Target, MppR, an enduracididine biosynthesis enzyme from Aneurinibacillus (possibly one domain of it): MANLKGFSLPLSPEGKANLLPPPPWHYSGDFMTIEYRADPDAVIALLPDELEPADDPGAVNLIFADWQSCSENGREITEPYYSQYKEVMFYVGAKYKGKPVCRCVYIWVDKDYAMLRGLVQGFPKKLGEVWMTRPTTVGKAGMRLEPGGIFAGTLSAGGRRLVDAKVTLKEITQNGPTVSDPPLHNSRHLPGIDGTEPAIYELVTFSGTDKEIGPIWYGDAEITLFDSPFDELKALEPKEMLGSYYHSFGYTFAGGKVLEQHKV

Starting binder, a 118-residue nanobody: QVKLEESGGGLVQAGGSLRLSCAASGSTSDLDNIGWFRQAPGKEREFVADILGFSGNTYYADSVKGRFTIYRDNYKNTVYLQMNSLKPEDTAVYYCNAFIGYLGEDYWGQGTQVTVSS

Computed backbone of the complex, before any changes:
């Protein structure tokens, strides 16, 4: 009997076709995080029943990340397509059994393997085109990590611009972003093949190990969220800007946990 | 496995102060947060304060903001709750709690009694 192999689809006789290798997965990247307040009712409307509103219920973190990732043996580092991807995330705060948590409510990535990996982790990923200003140290096009340095991010999906963001750096700080800092509480959801009941519907959590953070730059930010018939981002438009952060971050994903099953 | 050991509870008059300690031992390198809950007689456990393992950011229940301070000694794996301006409403058993996210597991201490007299 043929034995098809792989951690993920496609399965194949040698296991080489799978889109996603098994964890652990290691990550290193640059983060541009913008904190702001949206309409609290719009944020609360995005929470599943098991999560309560945060104490600051309208607070949002918008994050652009430029990642390198790899599996345990690191082979993807020498195949950059399978290592390098960009990501745009919207995080909101919540509470679970009284404790502060965070939840990713909207997210785009620019690679298929990153999207599948996110779905395993309960990130509601869609494919998008993400661009970010890169810090460099030479040349007139080089943007430096310094007071007054300007870094931008853009997201488009389905031929439509969804997000413009710009950060102007001011100073190094010891304090990072707060909305996305508590333990992550996402949902994994997979519709049933007949279109009626979900085949998977569960609240999940995970956290990173081996965490590292570089110097944190604090700054001002501007963002624009655009209308789309295929997204609801305007409901989260800023009412109050709180600031921004730019830093490197790395961690390892070694697994997660199902907290609750929906429908037994 | 994480073990949590609380100390520092006792009897104090209203307006007074206490400092609770929670010593964590075992597999502590992956704690995502550690903090305090409390339970008064006939009531559910309620969140008091939390400190995140990596960032050090702190969170407080509204009822204790400005009066309680949570902080941590990284070398000792010990978390402290400084409780100032204590009120009779703060009377409860205080439980240390820790969480490991990739395991989805909460760990609890045995509790320490805090009694605030009028």
């Amino acid at each position: 009997m043929a034995n098809l192999k792989g951690f993920s689809l496609p399965l194949s006789p040698e296991g080489k076709a799978n889109l996603l290798p098994p964890p652990p997965w290691h990550y290193s990247g640059d983060f541009m995080t913008i904190e702001y307040r949206a309409d609290p009712d719009a944020v609360i409307a995005l929470l599943p029943d098991e999560l309560e509103p945060a104490d600051d219920p309208g607070a949002v973190n918008l994050i652009f990340a430029d990642w390198q990732s790899c599996s345990e043996n690191g082979r993807e580092i020498t195949e950059p397509y399978y290592s390098q991807y960009k990501e745009v995330m919207f995080y909101v705060g919540a509470k679970y059994k009284g404790k502060p948590v965070c939840r990713c409510v909207y997210i785009w990535v620019d690679k298929d393997y990153a999207m599948l990996r996110g779905l395993v982790q309960g990130f509601p990923k869609k494919l998008g085109e993400v661009w970010m200003t890169r810090p460099t140290t030479v040349g007139k096009a080089g943007m430096r990590l310094e007071p007054g340095g300007i870094f931008a991010g853009t997201l488009s999906a389905g031929g439509r611009r969804l997000v413009d963001a710009k950060v102007t750096l001011k100073e190094i700080t010891q304090n990072g972003p707060t909305v996305s800092d508590p333990p992550l509480h996402n949902s994994r959801h997979l519709p049933g093949i007949d279109g009626t009941e979900p085949a998977i519907y569960e609240l999940v959590t995970f956290s990173g190990t081996d965490k590292e953070i570089g110097p944190i730059w604090y700054g001002d930010a501007e963002i624009t969220l655009f209308d789309s018939p295929f997204d609801e981002l305007k409901a989260l438009e800023p009412k109050e800007m709180l600031g921004s952060y730019y830093h490197s971050f790395g961690y390892t994903f070694a697994g997660g946990k199902v907290l609750e099953q929906h429908k037994v | 496995q994480v073990k949590l050991e609380e100390s520092g509870g006792g009897l104090v008059q209203a307006g007074g102060s206490l400092r609770l300690s929670c010593a964590a031992s075992g597999s502590t390198s992956d704690l995502d947060n550690i903090g305090w809950f409390r339970q008064a007689p006939g009531k559910e456990r309620e969140f008091v304060a939390d400190i995140l393992g990596f960032s050090g950011n702190t969170y407080y229940a509204d009822s204790v903001k400005g009066r309680f301070t949570i902080y941590r000694d990284n070398y000792k794996n010990t978390v402290y709750l400084q409780m100032n301006s204590l009120k009779p409403e703060d009377t409860a058993v205080y439980y240390c709690n820790a969480f490991i996210g990739y395991l989805g597991e909460d760990y609890w201490g045995q509790g320490t009694q805090v009694t605030v007299s009028s």

Numbering is sequential along each chain. The complexes are predicted structures and the binding calls come from scoring those interfaces, so nothing here was measured.

The site mixes charge with greasy and proline-rich surface. On the target, Lys99 and Pro100 sit beside a loop running from Asn175 to Pro183, which includes Asp181. Further along are Ser207, Thr209, Lys211, Glu212, Ile213 and Phe249. In the starting model, the binder's Asn33, Asn97 and Asp106 bonded to target Lys99, while framework Phe37 and Phe47 packed nearby. CDR2 covered Asp181 and the Lys211 to Phe249 area, and CDR1 Asp32 reached Ser207 and Lys211. Each design below was compared with the baseline, meaning the best design so far.

## Asp32→Tyr

Asp32, in CDR1 of the binder, made a hydrogen bond to target Ser207 and a salt bridge with target Lys211. This mutation swapped it for a large, neutral aromatic.

Asp32→Tyr on the binder: predicted binding well down vs. the baseline, which stayed as it was. The model gave no reliable placement, so there are no new contacts to read. A likely factor is charge, since Tyr cannot form a salt bridge with Lys211.

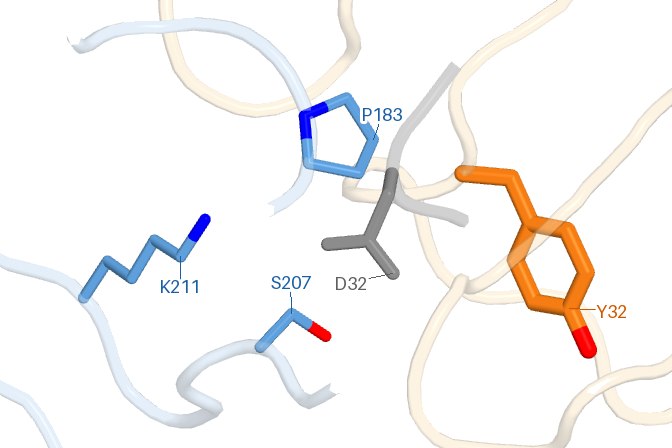
Asp32→Tyr near target Pro183, Ser207 and Lys211, laid onto the earlier design's pose, with the old side chain gray, the new one orange and target residues blue. Each close-up shows one of several predicted models, with close polar atoms joined by dashes; some don't hold up in repeat predictions, and the text doesn't count them.

## Asp50→Ala + Asn57→Gly + Tyr59→Trp

All three sit in CDR2. Asp50 only grazed target Lys99. Asn57 hydrogen-bonded to target Asp181, and Tyr59 packed on Pro100 and Pro182 while bonding to the backbone of Thr178.

If I had to sum up this triple in a word, it'd be worse, by a wide predicted margin. The baseline was unchanged. Again the binder could not be placed with confidence. Gly57 has no side chain to replace the Asn bond, which may have contributed, but the three mutations can't be separated.

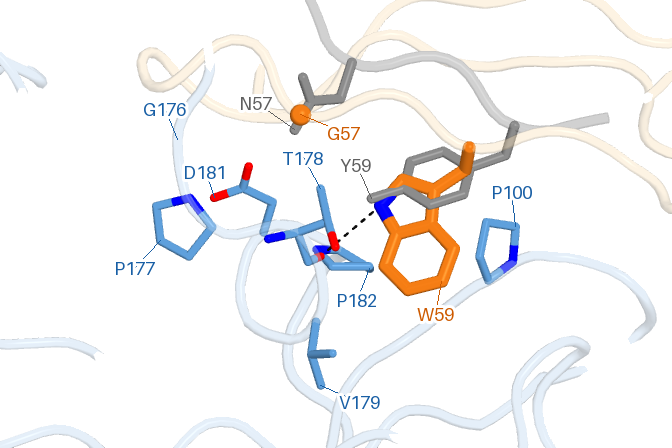
Tyr59→Trp and Asn57→Gly, with target Pro100, Gly176, Pro177, Thr178, Val179, Asp181 and Pro182.

## Tyr102→Thr + Leu103→Glu + Glu105→Lys

This set changed CDR3. Tyr102 packed on target Thr209, and its backbone hydrogen-bonded to Ser207. Leu103 made slight contact with target Lys257, and Glu105 had no steady partner.

The variant is annotated as affinity-enhancing, by prediction, and became the new baseline with all three mutations. The contacts don't explain why: Thr102 touched the target only lightly, Glu103 still made slight contact with Lys257, Lys105 touched nothing steadily, and Asp32 lost its salt bridge with Lys211. Glu beside a Lys is at least a sensible charge match, but its share of the gain is unknown.

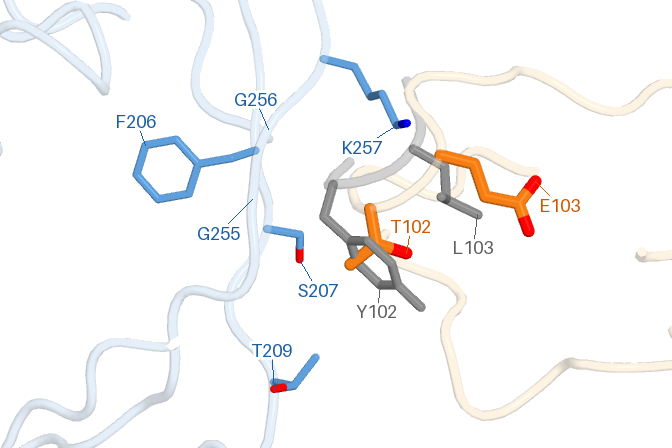
Tyr102→Thr and Leu103→Glu, with target Phe206, Ser207, Thr209, Gly255, Gly256 and Lys257.

## Leu52→Met

Leu52, in CDR2, packed on target Asp181.

Taken on its own, Leu52→Met appears to favor binding in the predictions, and it was carried forward into the baseline. Met52 packed on both Asp181 and Pro182, and nearby Asn57 gained a hydrogen bond to the backbone of Pro177. The longer, flexible Met side chain probably covered this proline-rich loop better.

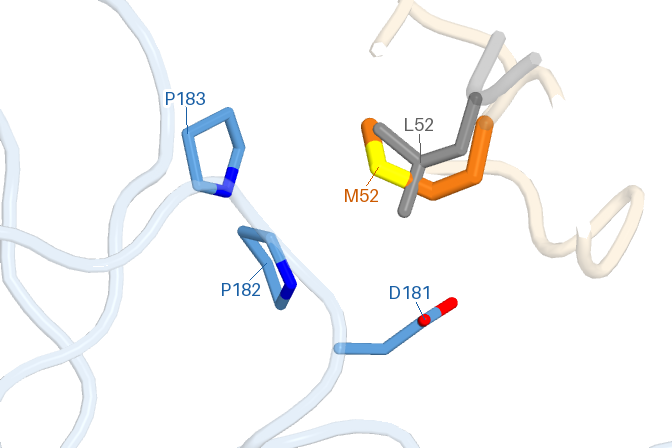
Leu52→Met beside target Asp181, Pro182 and Pro183.

## Ser29→Asp

Ser29 is in CDR1 and had no steady contact with the target.

Now, when it comes to Ser29→Asp, predicted binding to the target stayed about where it was, and the baseline was kept. Asp29 found no steady contact either, which fits a position lying outside the interface.

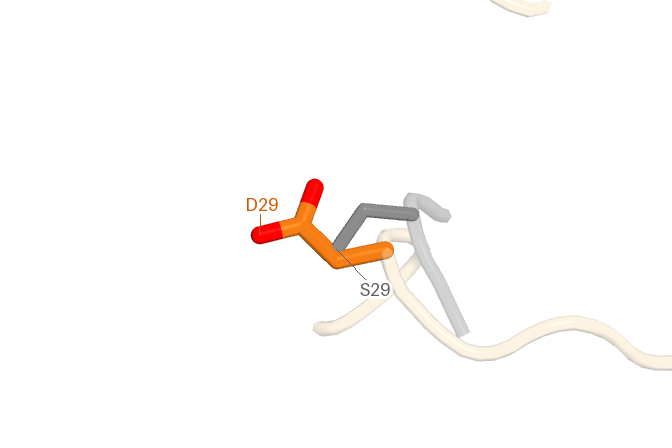
Ser29→Asp, with no target residue close enough to be drawn.

## Phe54→Met + Asn57→Arg + Gly101→Ser

In CDR2, Phe54 packed on target Lys211, Glu212, Ile213 and Phe249, and Asn57 bonded to Asp181 and the Pro177 backbone. Gly101, in CDR3, made only light contacts around Ser207.

This triple on the binder: predicted binding far down vs. the baseline, which was retained. The contacts don't account for it. Met54 kept all four of Phe54's neighbors, Arg57 formed a salt bridge with Asp181, and Ser101 bonded to the Ser207 backbone. Tyr59 did trade its bond to the Thr178 backbone for one to Asp181, but a longer contact list clearly did not guarantee a better prediction.

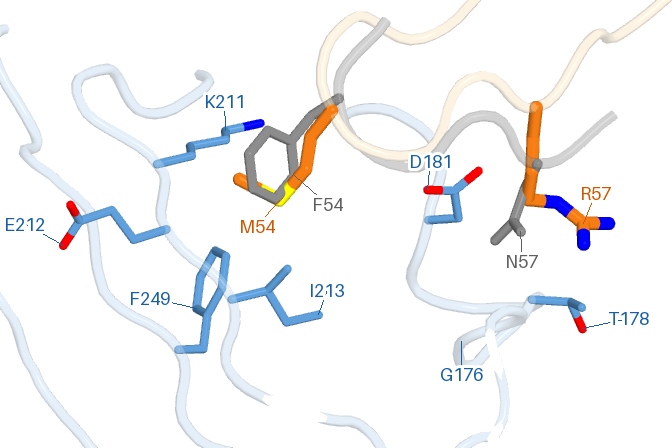
Phe54→Met and Asn57→Arg, with target Gly176, Thr178, Asp181, Lys211, Glu212, Ile213 and Phe249.

## Asp32→Pro + Tyr59→Val

Asp32 was bonded to target Ser207. Tyr59 still packed on Pro100 and Pro182 and held the Thr178 backbone.

If I had to sum up the pair in a word, it'd be worse, and heavily so in the predictions. The baseline stood. Pro32 had no steady contact, Val59 kept only Pro100, and Asn33 lost its bond to Lys99. Neither new side chain can hydrogen-bond as the old ones did, a plausible reason for the drop.

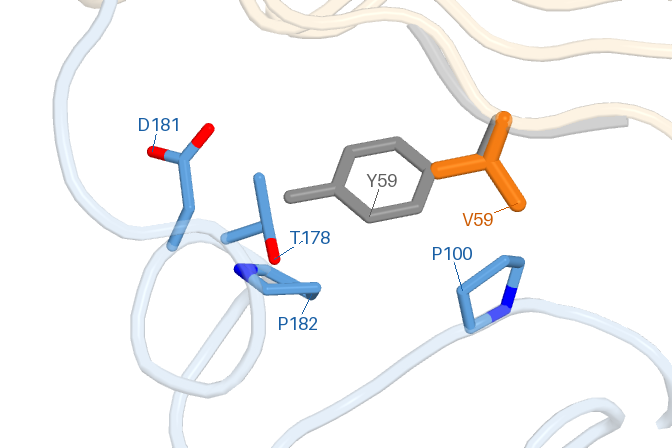
Tyr59→Val, with target Pro100, Thr178, Asp181 and Pro182.

## Asn33→Lys + Tyr59→Phe + Glu103→Asp

Asn33, in CDR1, hydrogen-bonded to target Lys99. Tyr59 had the same role as before, and Glu103 lightly touched Lys257.

The variant is annotated as affinity-lowering, with a large predicted loss, so the baseline did not move. Lys33 packed on Lys99 and Pro183 and bonded to the Pro100 backbone, while Phe59 packed on Thr178 and Pro182 without a hydrogen bond. Asn97 also lost its bond to Lys99. Placing a second positive charge against Lys99 was probably unfavorable.

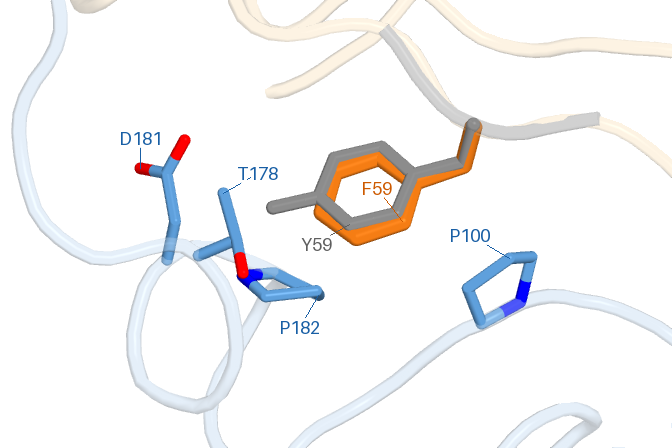
Tyr59→Phe, with target Pro100, Thr178, Asp181 and Pro182.

## Met52→Tyr + Thr102→Asp + Gly104→Asp

Met52 packed on target Asp181 and Pro182. Thr102 and Gly104, both in CDR3, made only light contacts.

Taken together, these mutations appear to disfavor binding strongly, as modelled, and the baseline held. The whole pose shifted. Asp102 bonded to the backbones of Ser207 and Gly208, and Asp32 regained Lys211, but Asn33 and Phe37 lost Lys99, and Phe47 lost Pro100. Those losses around Lys99 may have outweighed the gains.

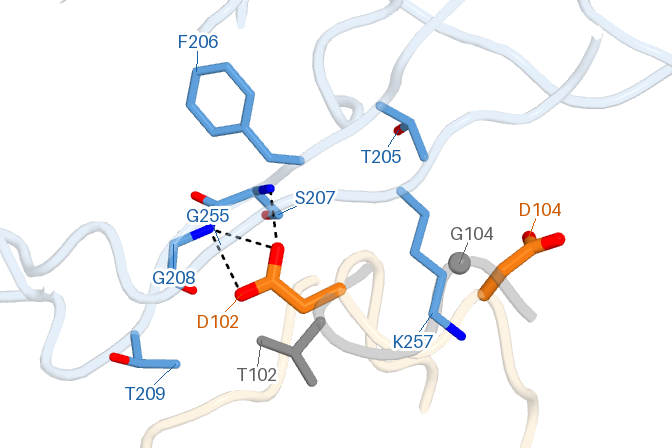
Thr102→Asp and Gly104→Asp, with target Thr205, Phe206, Ser207, Gly208, Thr209, Gly255 and Lys257.

## Thr28→Ile + Ser29→Asp

Neither of these CDR1 residues had a steady target contact.

Now, when it comes to this pair, predicted binding to the target stayed about the same, and the baseline was kept. Ile28 and Asp29 made no steady contacts, again consistent with positions away from the interface.

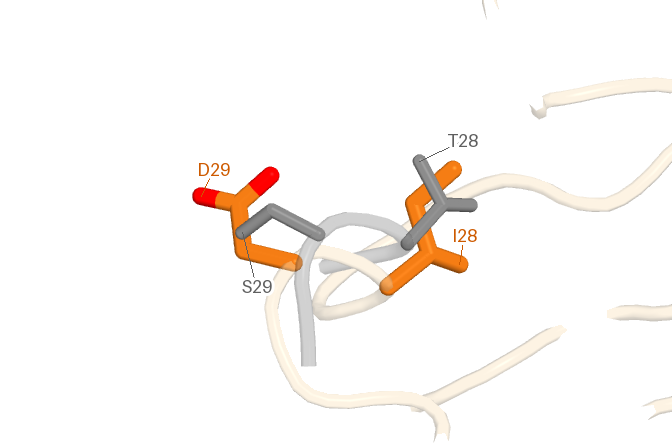
Thr28→Ile and Ser29→Asp, with no target residue close enough to be drawn.

## Asp32→Arg + Phe54→Tyr + Ala98→Gly

Asp32 held target Ser207, Phe54 packed on the Lys211 to Phe249 area, and Ala98 in CDR3 brushed Lys99.

This triple on the binder: predicted binding sharply down vs. the baseline, which remained in place. No trustworthy pose emerged. Arg32 would bring positive charge towards Lys211, a likely source of repulsion, though the other two mutations may also have mattered.

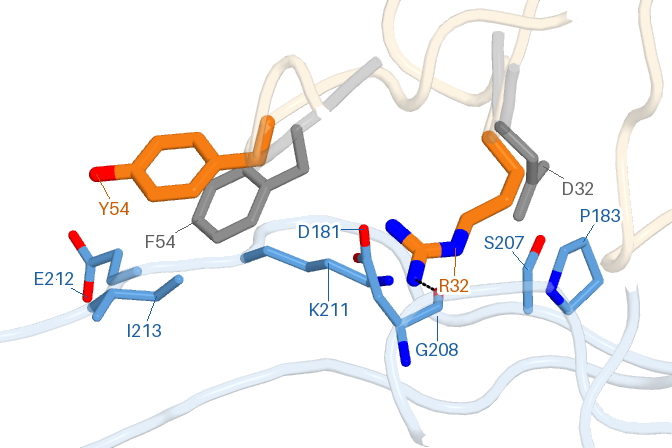
Asp32→Arg and Phe54→Tyr, with target Asp181, Pro183, Ser207, Gly208, Lys211, Glu212 and Ile213.

## Asp32→Asn + Tyr59→Asp

Asp32 was bonded to target Ser207, and Tyr59 to the Thr178 backbone while packing on Pro100 and Pro182.

If I had to sum up the pair in a word, it'd be worse, again by a large predicted margin, leaving the baseline alone. The pose was too uncertain to read contacts from. Asp59 is small and charged, so it probably suits the two prolines less well than Tyr.

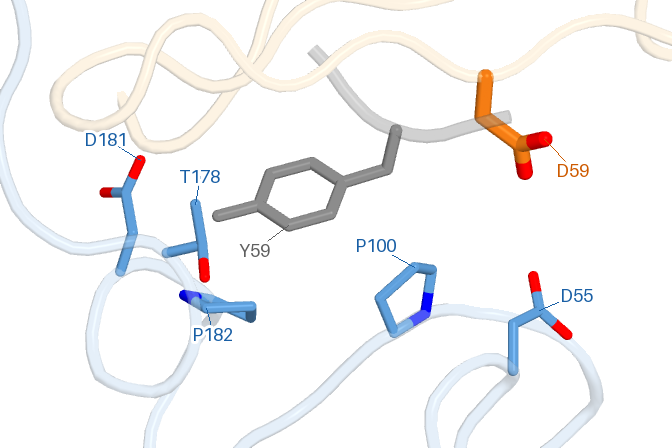
Tyr59→Asp, with target Asp55, Pro100, Thr178, Asp181 and Pro182.

## Gly53→Thr + Thr102→Leu

Gly53, in CDR2, had no steady contact. Thr102 only skimmed target Ser207, Thr209 and Lys257.

The variant is annotated as affinity-enhancing, by prediction, and both mutations joined the baseline. Leu102 packed on Thr209, and Asp32 recovered its salt bridge with Lys211. Thr53 still touched nothing steadily. Leu's larger greasy side chain likely helped at 102, but the pair was not split.

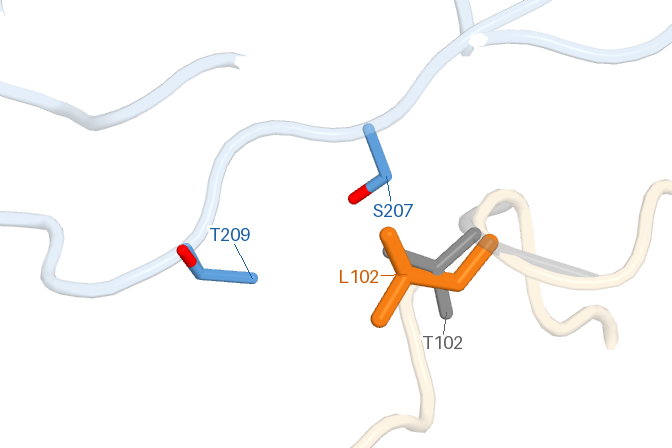
Thr102→Leu beside target Ser207 and Thr209.

## Phe54→Leu + Glu103→Trp

Phe54 packed on target Lys211, Glu212, Ile213 and Phe249. Glu103 lightly touched Lys257.

Taken as a pair, these mutations appear to disfavor binding by a wide predicted margin, and the baseline stayed. Leu54 kept only Lys211, while Trp103 made no more than slight contact with Lys257. Leu is smaller than Phe and not aromatic, which probably explains the lost coverage.

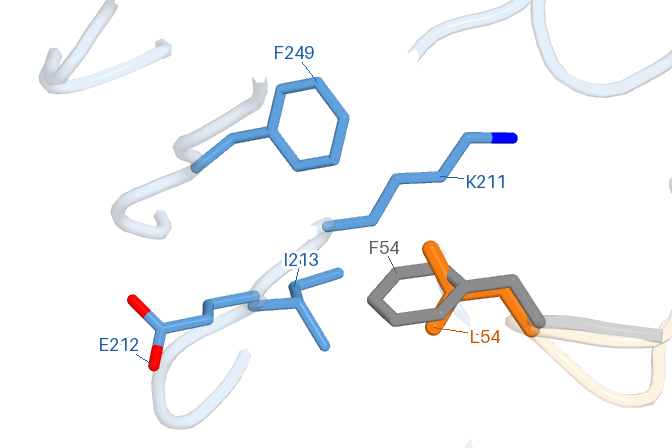
Phe54→Leu, with target Lys211, Glu212, Ile213 and Phe249.

## Asn57→Tyr + Ala98→Ile + Glu103→Gln

Asn57 bonded to target Asp181 and the Pro177 backbone. Ala98 and Glu103 had only slight contacts, with Lys99 and Lys257.

Now, when it comes to this triple, predicted binding to the target got much worse, and the baseline was unchanged. Tyr57 packed on Asn175, Gly176 and Asp181 and bonded to the Gly176 backbone, but Asp32 lost Lys211 and Leu102 lost Thr209. Tyr is much bulkier than Asn, which may have disturbed the fit.

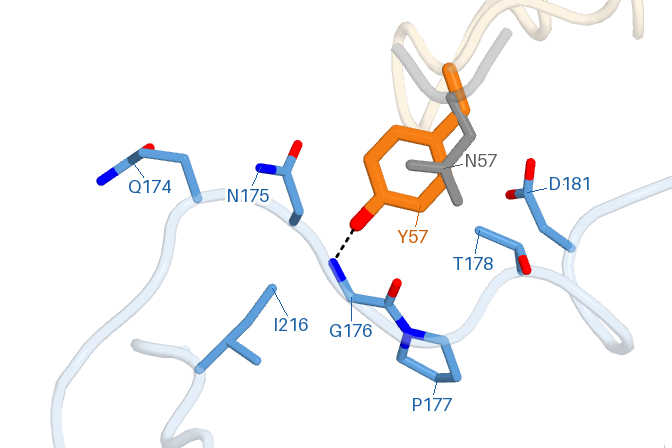
Asn57→Tyr, with target Gln174, Asn175, Gly176, Pro177, Thr178, Asp181 and Ile216.

## Asp32→Thr + Phe54→Val + Leu102→Gln

Asp32 held target Ser207 and Lys211, Phe54 covered the Lys211 to Phe249 area, and Leu102 packed on Thr209.

This triple on the binder: predicted binding far down vs. the baseline, which was not replaced. Thr32 packed on Pro183 and Ser207, Val54 kept only Lys211, Gln102 moved to Ala254, and Asn33 lost Lys99. Losing both the charge at 32 and the aromatic bulk at 54 is a reasonable explanation.

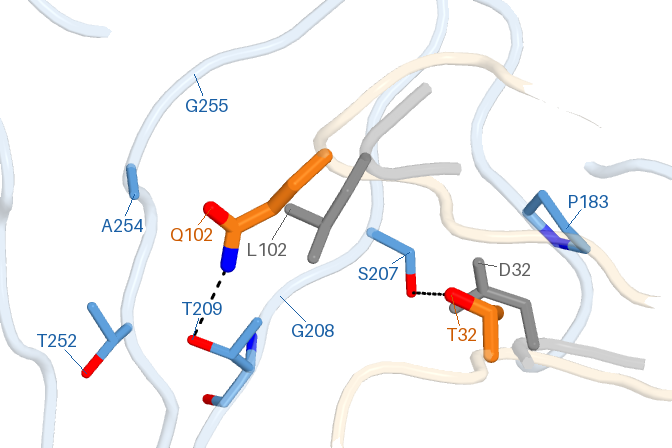
Leu102→Gln and Asp32→Thr, with target Pro183, Ser207, Gly208, Thr209, Thr252, Ala254 and Gly255.

## The final design

The best design was the baseline set by Gly53→Thr + Thr102→Leu. Relative to the start it carried Leu52→Met, Gly53→Thr, Tyr102→Leu, Leu103→Glu and Glu105→Lys, and it was predicted to bind far better.

Final binder: QVKLEESGGGLVQAGGSLRLSCAASGSTSDLDNIGWFRQAPGKEREFVADIMTFSGNTYYADSVKGRFTIYRDNYKNTVYLQMNSLKPEDTAVYYCNAFIGLEGKDYWGQGTQVTVSS

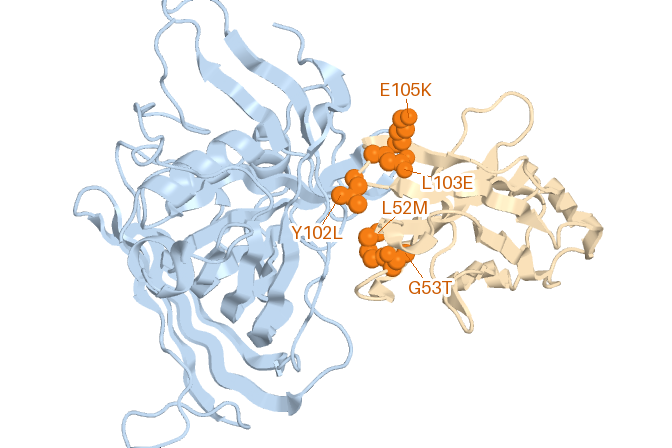
The whole final complex, target pale blue and binder pale orange, with side chains that differ from the start as orange spheres.

## What this target wants from a binder

The predictions favor an acidic residue at binder position 32, facing target Ser207 and Lys211. Tyr alone was much worse there, and Pro, Arg, Asn and Thr all appeared in losing combinations. Position 54 seems to want Phe against Lys211, Glu212, Ile213 and Phe249, and position 59 seems to want Tyr, which combines packing on prolines with a hydrogen bond. Every replacement at either came with company, so that evidence is softer. The same caution applies to keeping Asn33 on Lys99 and Asn57 near Asp181.

Met at 52 has the cleanest support, as a single mutation that reached Pro182. At 102, Leu against Thr209 looks favorable, while Asp and Gln fell in losing sets. Positions 28 and 29 seem free to vary. What to avoid is adding positive charge near Lys99 or Lys211, shrinking Phe54, or trusting new contacts that cost the ones around Lys99.